# A helical minibinder against a bacterial HEPN domain-containing protein

Target sequence: MTLASDLLAQAQHLAGREPRRPRQASLRRAVSTAYYALFHLLIREGSQRLVRAPAMQKIIARVFTHTEMSKASRSFSGGTLPQKFVGIIGSQPLPLALRNVANAFVELQQARHEADYNVAKSFSRAEVQSLIDQAEQAFQDWQSVRKTTAGRLYLACLLLWERLDKIK

Starting binder, 67 residues: DPDELTDEEEREFRRFRRRFARLASRLFRAGLDPADFIAKLDRAFDVLADDPDDDDDDDEDFAWLLA

A model of the two together, with the target as the first chain:
Amino acid sequence: MTLASDLLAQAQHLAGREPRRPRQASLRRAVSTAYYALFHLLIREGSQRLVRAPAMQKIIARVFTHTEMSKASRSFSGGTLPQKFVGIIGSQPLPLALRNVANAFVELQQARHEADYNVAKSFSRAEVQSLIDQAEQAFQDWQSVRKTTAGRLYLACLLLWERLDKIK
Amino acid sequence: DPDELTDEEEREFRRFRRRFARLASRLFRAGLDPADFIAKLDRAFDVLADDPDDDDDDDEDFAWLLA
Repeated sequence: MTLASDLLAQAQHLAGREPRRPRQASLRRAVSTAYYALFHLLIREGSQRLVRAPAMQKIIARVFTHTEMSKASRSFSGGTLPQKFVGIIGSQPLPLALRNVANAFVELQQARHEADYNVAKSFSRAEVQSLIDQAEQAFQDWQSVRKTTAGRLYLACLLLWERLDKIK
Repeated sequence: DPDELTDEEEREFRRFRRRFARLASRLFRAGLDPADFIAKLDRAFDVLADDPDDDDDDDEDFAWLLA
């Protein structure tokens, strides 16, 4: 069992911890945990699938940032890639499964920020479960695209978005 | 901080990132079709990760990759 899948299971546990009256602490932690499940899935995939050299794999695993991953995911979720990437992927839309993964990252990151910092927001169990379901779907969708051209490009962009975006 | 990069690791990543950006720029300008671009990009990741200290030849030409 990977850390990512363990965190996803923990998010489910937290969302259901209080059968009748869910506490905000449990619900908010479930949201944050679901985000980190997807975050760690993508970091592990990026560090393992972009390079073969073990020393560089270890370094890469520690250099992903929330901000770079968010910027890349926003671009991939909307299908609004920079023009240089459109030529590489072709004029076809990105695979729906990949867009779903990227969108899940963006939405979970926003929800995590709300859960960690917006004390005025009250999360419902239904809202939290919907976010966890989205994370679970993203895990499944990623499996279908992880070996594709678009999936490999997404991982590269998660790591190096600012450098790749700057290329003229 | 146990997860913090050492100075050497940071230098290795900065060099890798710089060389990769230069290589990607060449690949974008080469007008490759999508499958060929991704194959050469994957090759670039492997080559650049395996030789982090080679600053001169790969940064200037990359002709071996585009052949």

The site on this HEPN domain-containing protein is largely helical and hydrophobic, with arginines along its margins. The binder's first helix runs from target I59 and V63, past L160 and L164, to F85 and I88. Its second helix reaches from target I88, past R152, to L50, V51 and R52.

Every structure and outcome here reflects how a computer model sees the interface, and none is a laboratory measurement. Each mutant carries edits to the template, the best binder so far, and replaces it only if predicted to be better.

## Contacts along both helices

The first mutant is D1G+F13W+P34G. Binder D1 makes no lasting contact, F13 lies against target I59 and V63, and P34 rests on target I88. Against the starting design, these edits are predicted to leave a better binder, which becomes the template. W13 keeps both partners and adds target L159 and L160, G34 only brushes the surface, and binder F28 gains target L164. The larger indole plausibly fills more of the hydrophobic surface, though the glycines may contribute.

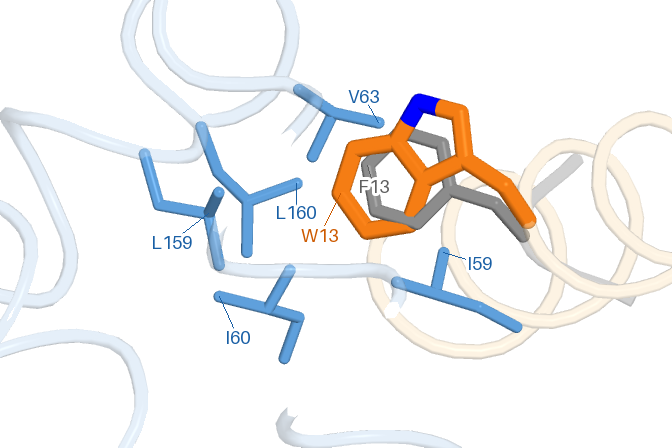
F13W with target I59, I60, V63, L159 and L160, showing the old side chain in gray, the new one in orange and target residues in blue. The close-ups each come from a single predicted structure, whose polar contacts are dashed; the discussion ignores those that don't recur across predictions.

In R17D+F28Y+F37V, the original R17 touches target L160 and the like-charged R163. F28 sits among target K84, F85, I88, L164 and I167, while F37 also meets I88. According to the structural model, the combination greatly decreases binding. D17 forms a salt bridge with R163, but the binder shifts, Y28 reaches only target K168, and V37 loses contact. An added hydroxyl and a lost ring probably disrupt the hydrophobic cluster by more than a charge pair can repay.

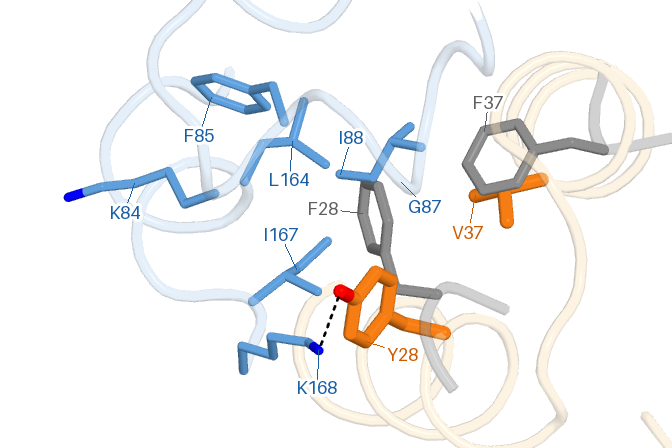
F28Y+F37V with target K84, F85, I88, L164, I167 and K168.

E9D+I38H alters E9, which touches target I59 and pairs with R62, and I38, which lies against target T149 and R152. All told, this variant is predicted to bind more weakly. D9 retains both partners. H38 hydrogen-bonds to R152 but gives up T149, while binder W13 loses target I59 and binder F45 loses target L160. The polar bond may be a poor trade for nonpolar packing, although the shorter acid could also matter.

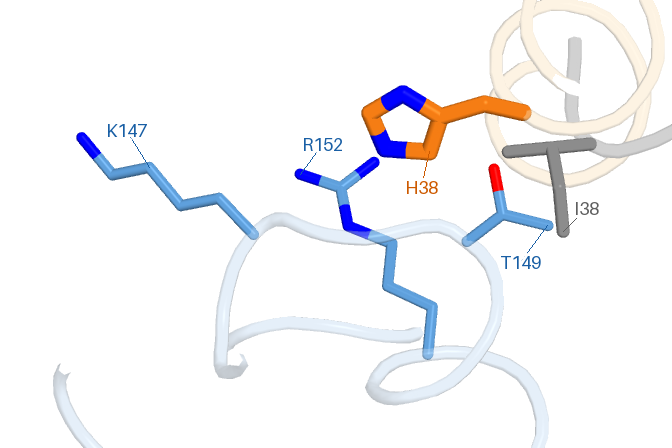
I38H with target K147, T149 and R152.

F16I+A21P+F37Y replaces binder residues that touch target V51 and M56, R163, and I88, respectively. Against the template, it is predicted to leave a much poorer binder. The model cannot place it reliably, so there are no new contacts to read. Proline within the first helix is a natural suspect because it breaks backbone hydrogen bonding, but both aromatic edits also alter hydrophobic contacts.

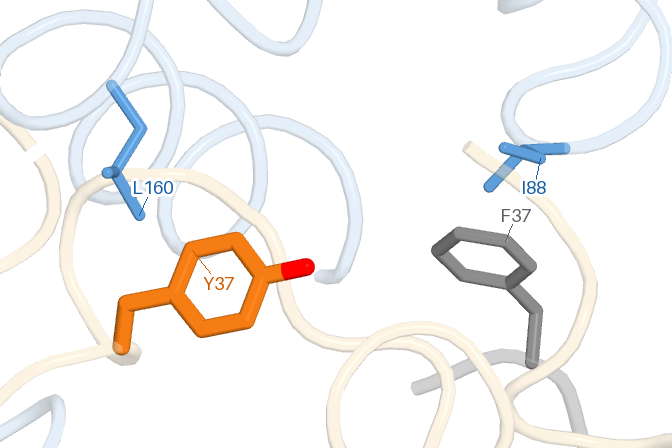
F37Y, overlaid on the template's pose, with target I88 and L160.

## The target surface from L50 to V63

E9W+I38V+A49Q changes the acid paired with target R62, the isoleucine against T149 and R152, and a small binder residue next to target V51 and M56. According to the model, binding falls sharply, and no dependable complex emerges. Tryptophan cannot keep the salt bridge, valine has less reach, and glutamine may crowd a nonpolar spot. Any of these could be responsible.

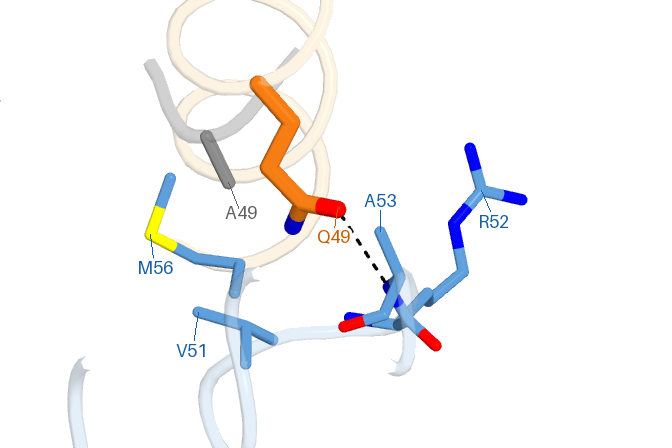
A49Q with target V51, R52, A53 and M56.

In E12Q+F45Y+D46P, binder E12 starts against target M56 and I59, and F45 against L50, V51, A156 and L160. Binder D46 hydrogen-bonds to the backbone of target R52. All told, the variant is expected to bind more weakly. Q12 keeps only I59, Y45 turns toward V51, A53 and M56, and P46 loses R52. Removing the hydrogen bond and displacing the ring probably loosen this end of the second helix.

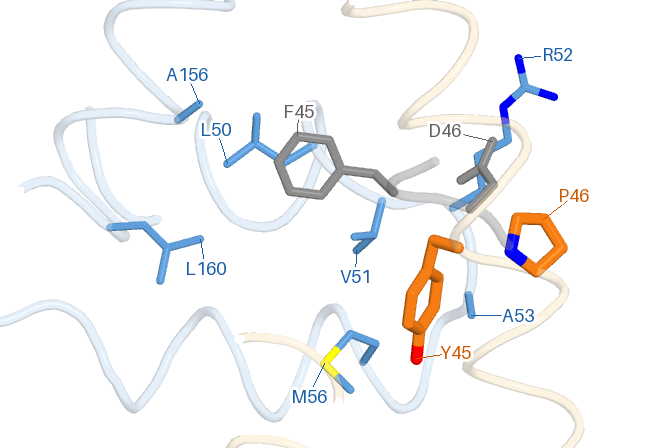
F45Y+D46P with target L50, V51, R52, A53, M56, A156 and L160.

E12Q+W13Y+S25A repeats the edit beside target M56 and I59. It also replaces W13, which spans target I59, V63, L159 and L160, and S25, which grazes target I167. Against the template, it is predicted to leave an essentially unchanged binder, so the template stays. Q12 makes only faint contact and Y13 loses both leucines, while A25 settles against I167 and binder F16 gains target I60. These gains may offset the losses, and tyrosine appears tolerable at 13.

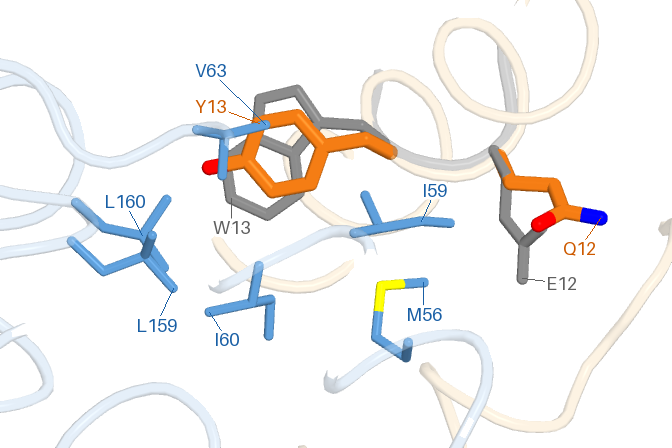
W13Y+E12Q with target M56, I59, I60, V63, L159 and L160.

## The two ends of the site

L5P+R17N+F28L edits the binder's loop leucine against target I59, R62 and V63, its arginine beside target L160 and R163, and its ring in the pocket around target F85. According to the model, this greatly decreases binding, leaving no trustworthy placement. Smaller side chains at 5 and 28 may weaken both ends of the interface at once.

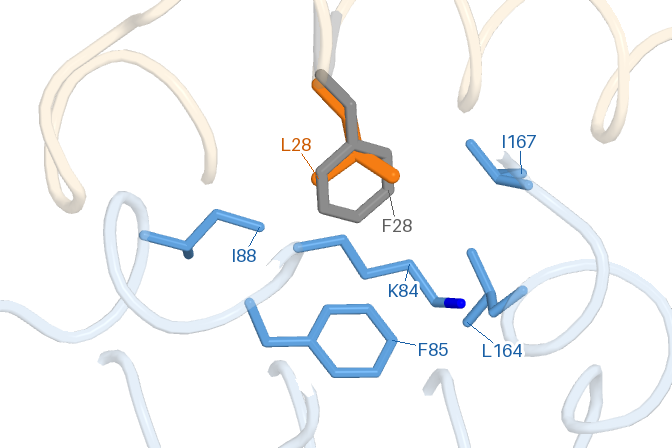
F28L with target K84, F85, I88, L164 and I167.

E9V+F45H+D46N changes the binder acids that meet target R62 and R52, along with the ring against target L50, V51, A156 and L160. All told, the variant is predicted to bind far more weakly, and its position is uncertain. It removes negative charge beside two arginines and puts a polar ring on a nonpolar surface, so there are several plausible causes.

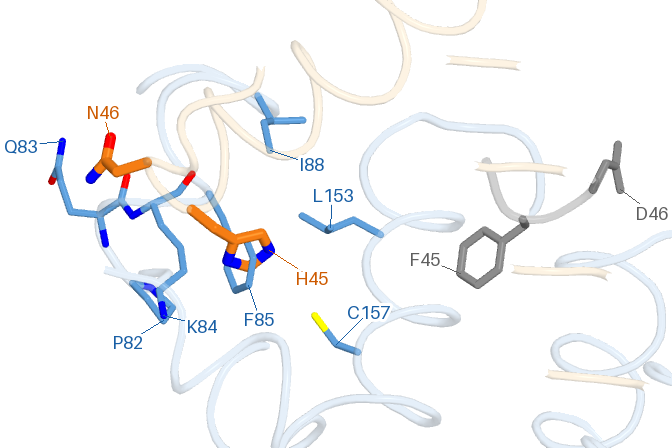
F45H+D46N, overlaid on the template's pose, with target P82, Q83, K84, F85, I88, L153 and C157.

L5D+F28M+F37H replaces three hydrophobic binder residues: L5 against target I59, R62 and V63, and the two phenylalanines that share target I88. Against the template, it is predicted to leave a far poorer binder, with no credible docking. Aspartate and histidine are costly to bury against aliphatic side chains, and flexible methionine may not substitute for a flat ring.

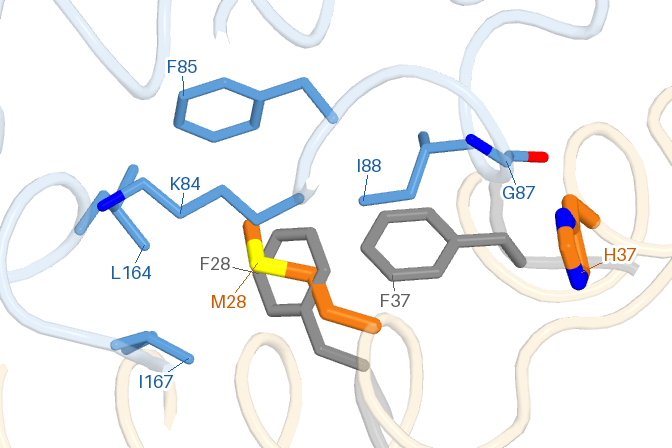
F28M+F37H with target K84, F85, G87, I88, L164 and I167.

F16R+A24L alters F16, which covers target V51 and M56, and A24, which lies just within reach of target L164 and I167. According to the model, the pair sharply decreases binding and yields no reliable complex. Arginine brings charge to a hydrophobic patch, while leucine may be too bulky for the space at 24.

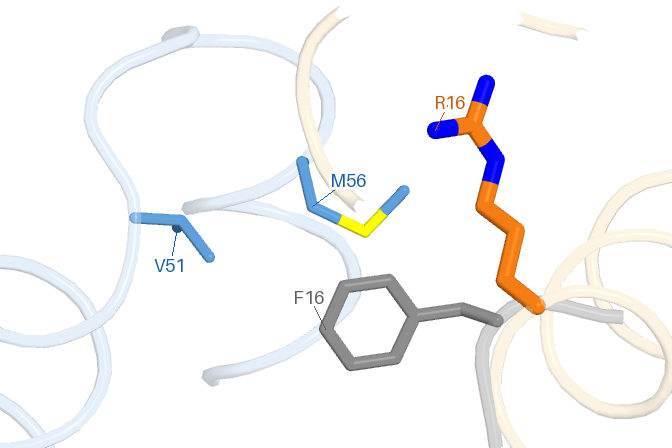
F16R with target V51 and M56.

L5E+F37L returns to the binder leucine against target I59, R62 and V63 and the ring against target I88. All told, this variant is expected to bind much more weakly, and the model finds no convincing arrangement. Although glutamate could in principle pair with R62, it would cover I59 and V63 poorly. Leucine at 37 remains hydrophobic but may lack the necessary shape.

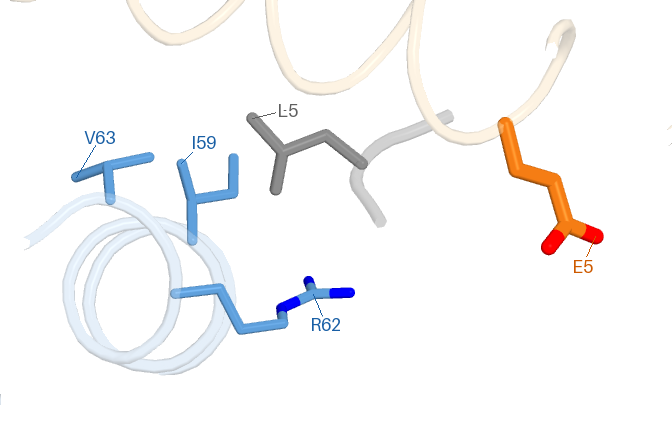
L5E, overlaid on the template's pose, with target I59, R62 and V63.

L5F+W13Q+R17M changes L5 and W13, which share target I59 and V63, and R17, next to target L160 and R163. Against the template, it is predicted to leave a much poorer binder whose placement is unresolved. Methionine removes a possible charge repulsion, but losing the aromatic surface at 13 probably matters more. Phenylalanine may also fit badly at 5.

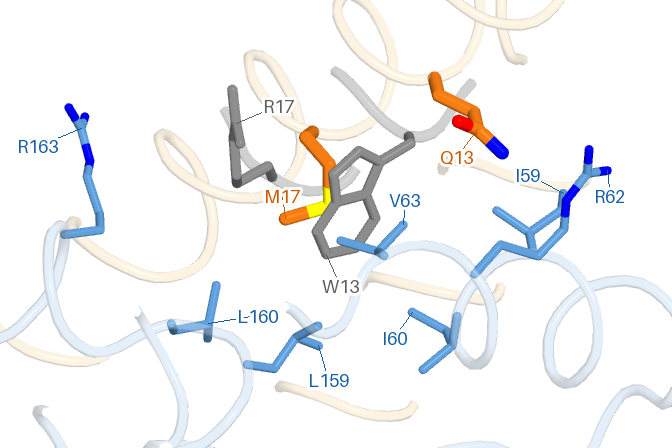
W13Q+R17M with target I59, I60, R62, V63, L159, L160 and R163.

## The second helix and its neighbours

W13Y+I38L+F45L replaces the indole reaching target L159 and L160, the isoleucine against target T149 and R152, and the ring spanning target L50, V51, A156 and L160. According to the model, it decreases binding. Y13 keeps only I59 and V63, L38 trades R152 for target I88 and L153, and L45 just skims L50 and V51. Since W13Y was tolerated earlier, the cost may come from I38L or from shrinking both rings that cover L160.

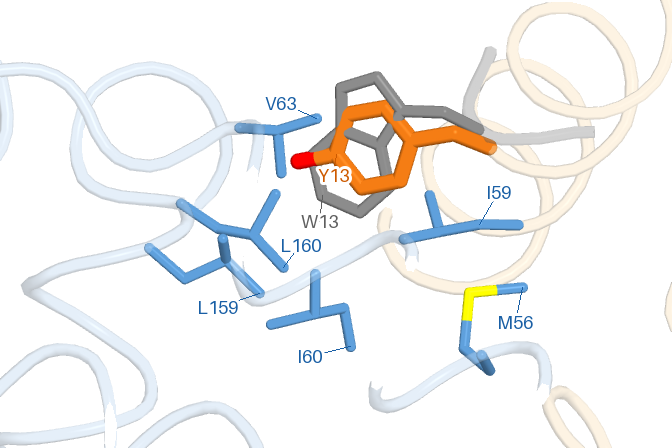
W13Y with target M56, I59, I60, V63, L159 and L160.

In A35E+D42E, binder A35 has no regular partner, and D42 forms a salt bridge with target R152. All told, the variant is predicted to bind more strongly, and it becomes the template. Both glutamates pair with R152, and binder I38 gains target L153. Two long acids around one arginine seem to outweigh the hydrophobic contacts lost by binder F16, F28 and F45, though neither edit is tested alone.

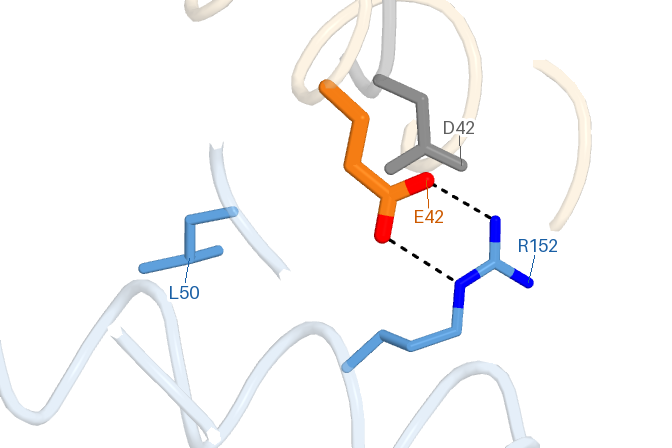
D42E with target L50 and R152.

E4D+D36E+F45L edits E4, which grazes target R62, and D36, which has no target partner. It also replaces F45, now against target L50, V51, L159 and L160. Against the template, it is predicted to leave a better binder and is carried forward. The acids gain nothing, and L45 keeps only L50. Binder F16, F20 and F28 gain target V51, R163 and L164, respectively, while binder W13 and R17 lose L160. The contacts do not clearly explain the improvement, but F45L, earlier part of a weaker mutant, is evidently acceptable in this setting.

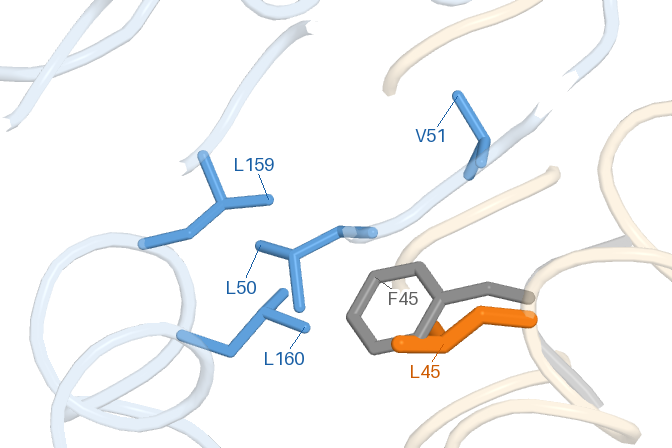
F45L with target L50, V51, L159 and L160.

## The margins and the pocket at target F85

E12Q+A30L+W64Y changes E12, against target M56 and I59, and two binder residues with no consistent target contact. According to the model, binding is about the same, and the template is kept. Q12 touches its partners only lightly, while L30 and Y64 stay off the target. As with the other neutral mutant containing E12Q, this suggests the charge at 12 matters little.

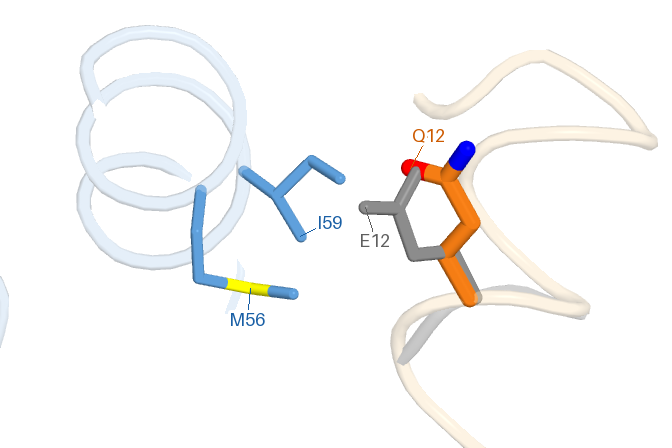
E12Q with target M56 and I59.

P2S+F28M+D46G replaces P2 against target V63, F28 in its pocket, and D46, which now holds target R52 by both a salt bridge and a backbone hydrogen bond. All told, the variant is predicted to bind far more weakly. S2 gains a hydrogen bond between its backbone and that of target R62. M28 keeps target F85, I88 and I167 but loses K84 and L164, and G46 lets go of R52. A less filled pocket and a missing polar anchor probably share the cost.

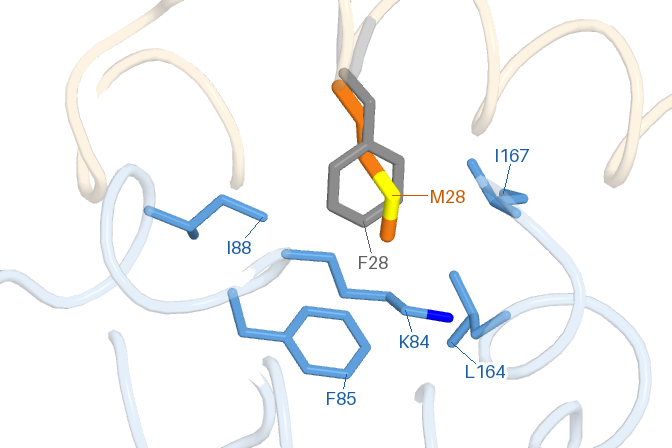
F28M with target K84, F85, I88, L164 and I167.

## What the target wants

The best design overall is D1G+E4D+F13W+P34G+A35E+D36E+D42E+F45L. It is predicted to bind far better than the start, with a confidently modelled interface.

Final binder: GPDDLTDEEEREWRRFRRRFARLASRLFRAGLDGEEFIAKLERALDVLADDPDDDDDDDEDFAWLLA

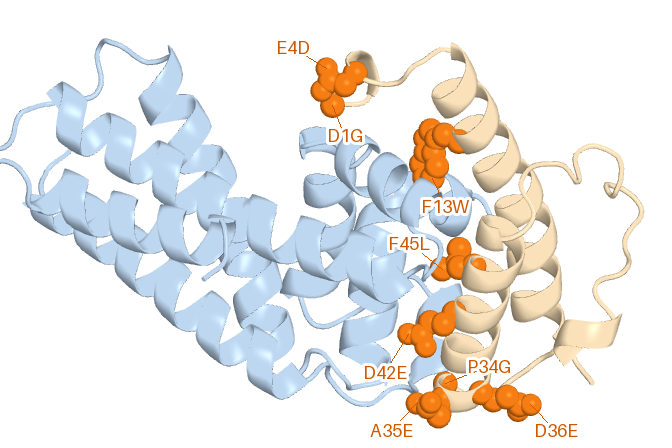
The final complex, with the target in pale blue, the binder in pale orange and side chains that differ from the start as orange spheres.

The predictions favor a hydrophobic binder face edged with acids, although grouped edits make each single-position preference an inference. They favor leucine at 5 and a large aromatic at 13, tryptophan or possibly tyrosine, over target I59 and V63. Binder F16 and A49 cover target V51 and M56, F20 covers L160 and L164, and I38 fits against T149, R152 and L153. Phenylalanines at 28 and 37 serve the region around target I88, and every mutant replacing either is predicted to be much weaker. Position 45 accepts phenylalanine or, in the right setting, leucine.

At the margins, the predictions favor binder E9 for target R62, E35 and E42 for target R152, and D46 for target R52. Binder positions 12, 30 and 64 appear permissive. They disfavor charged or strongly polar side chains at the hydrophobic positions, proline within the helices, and gaining a salt bridge or hydrogen bond at the expense of the ring at 28.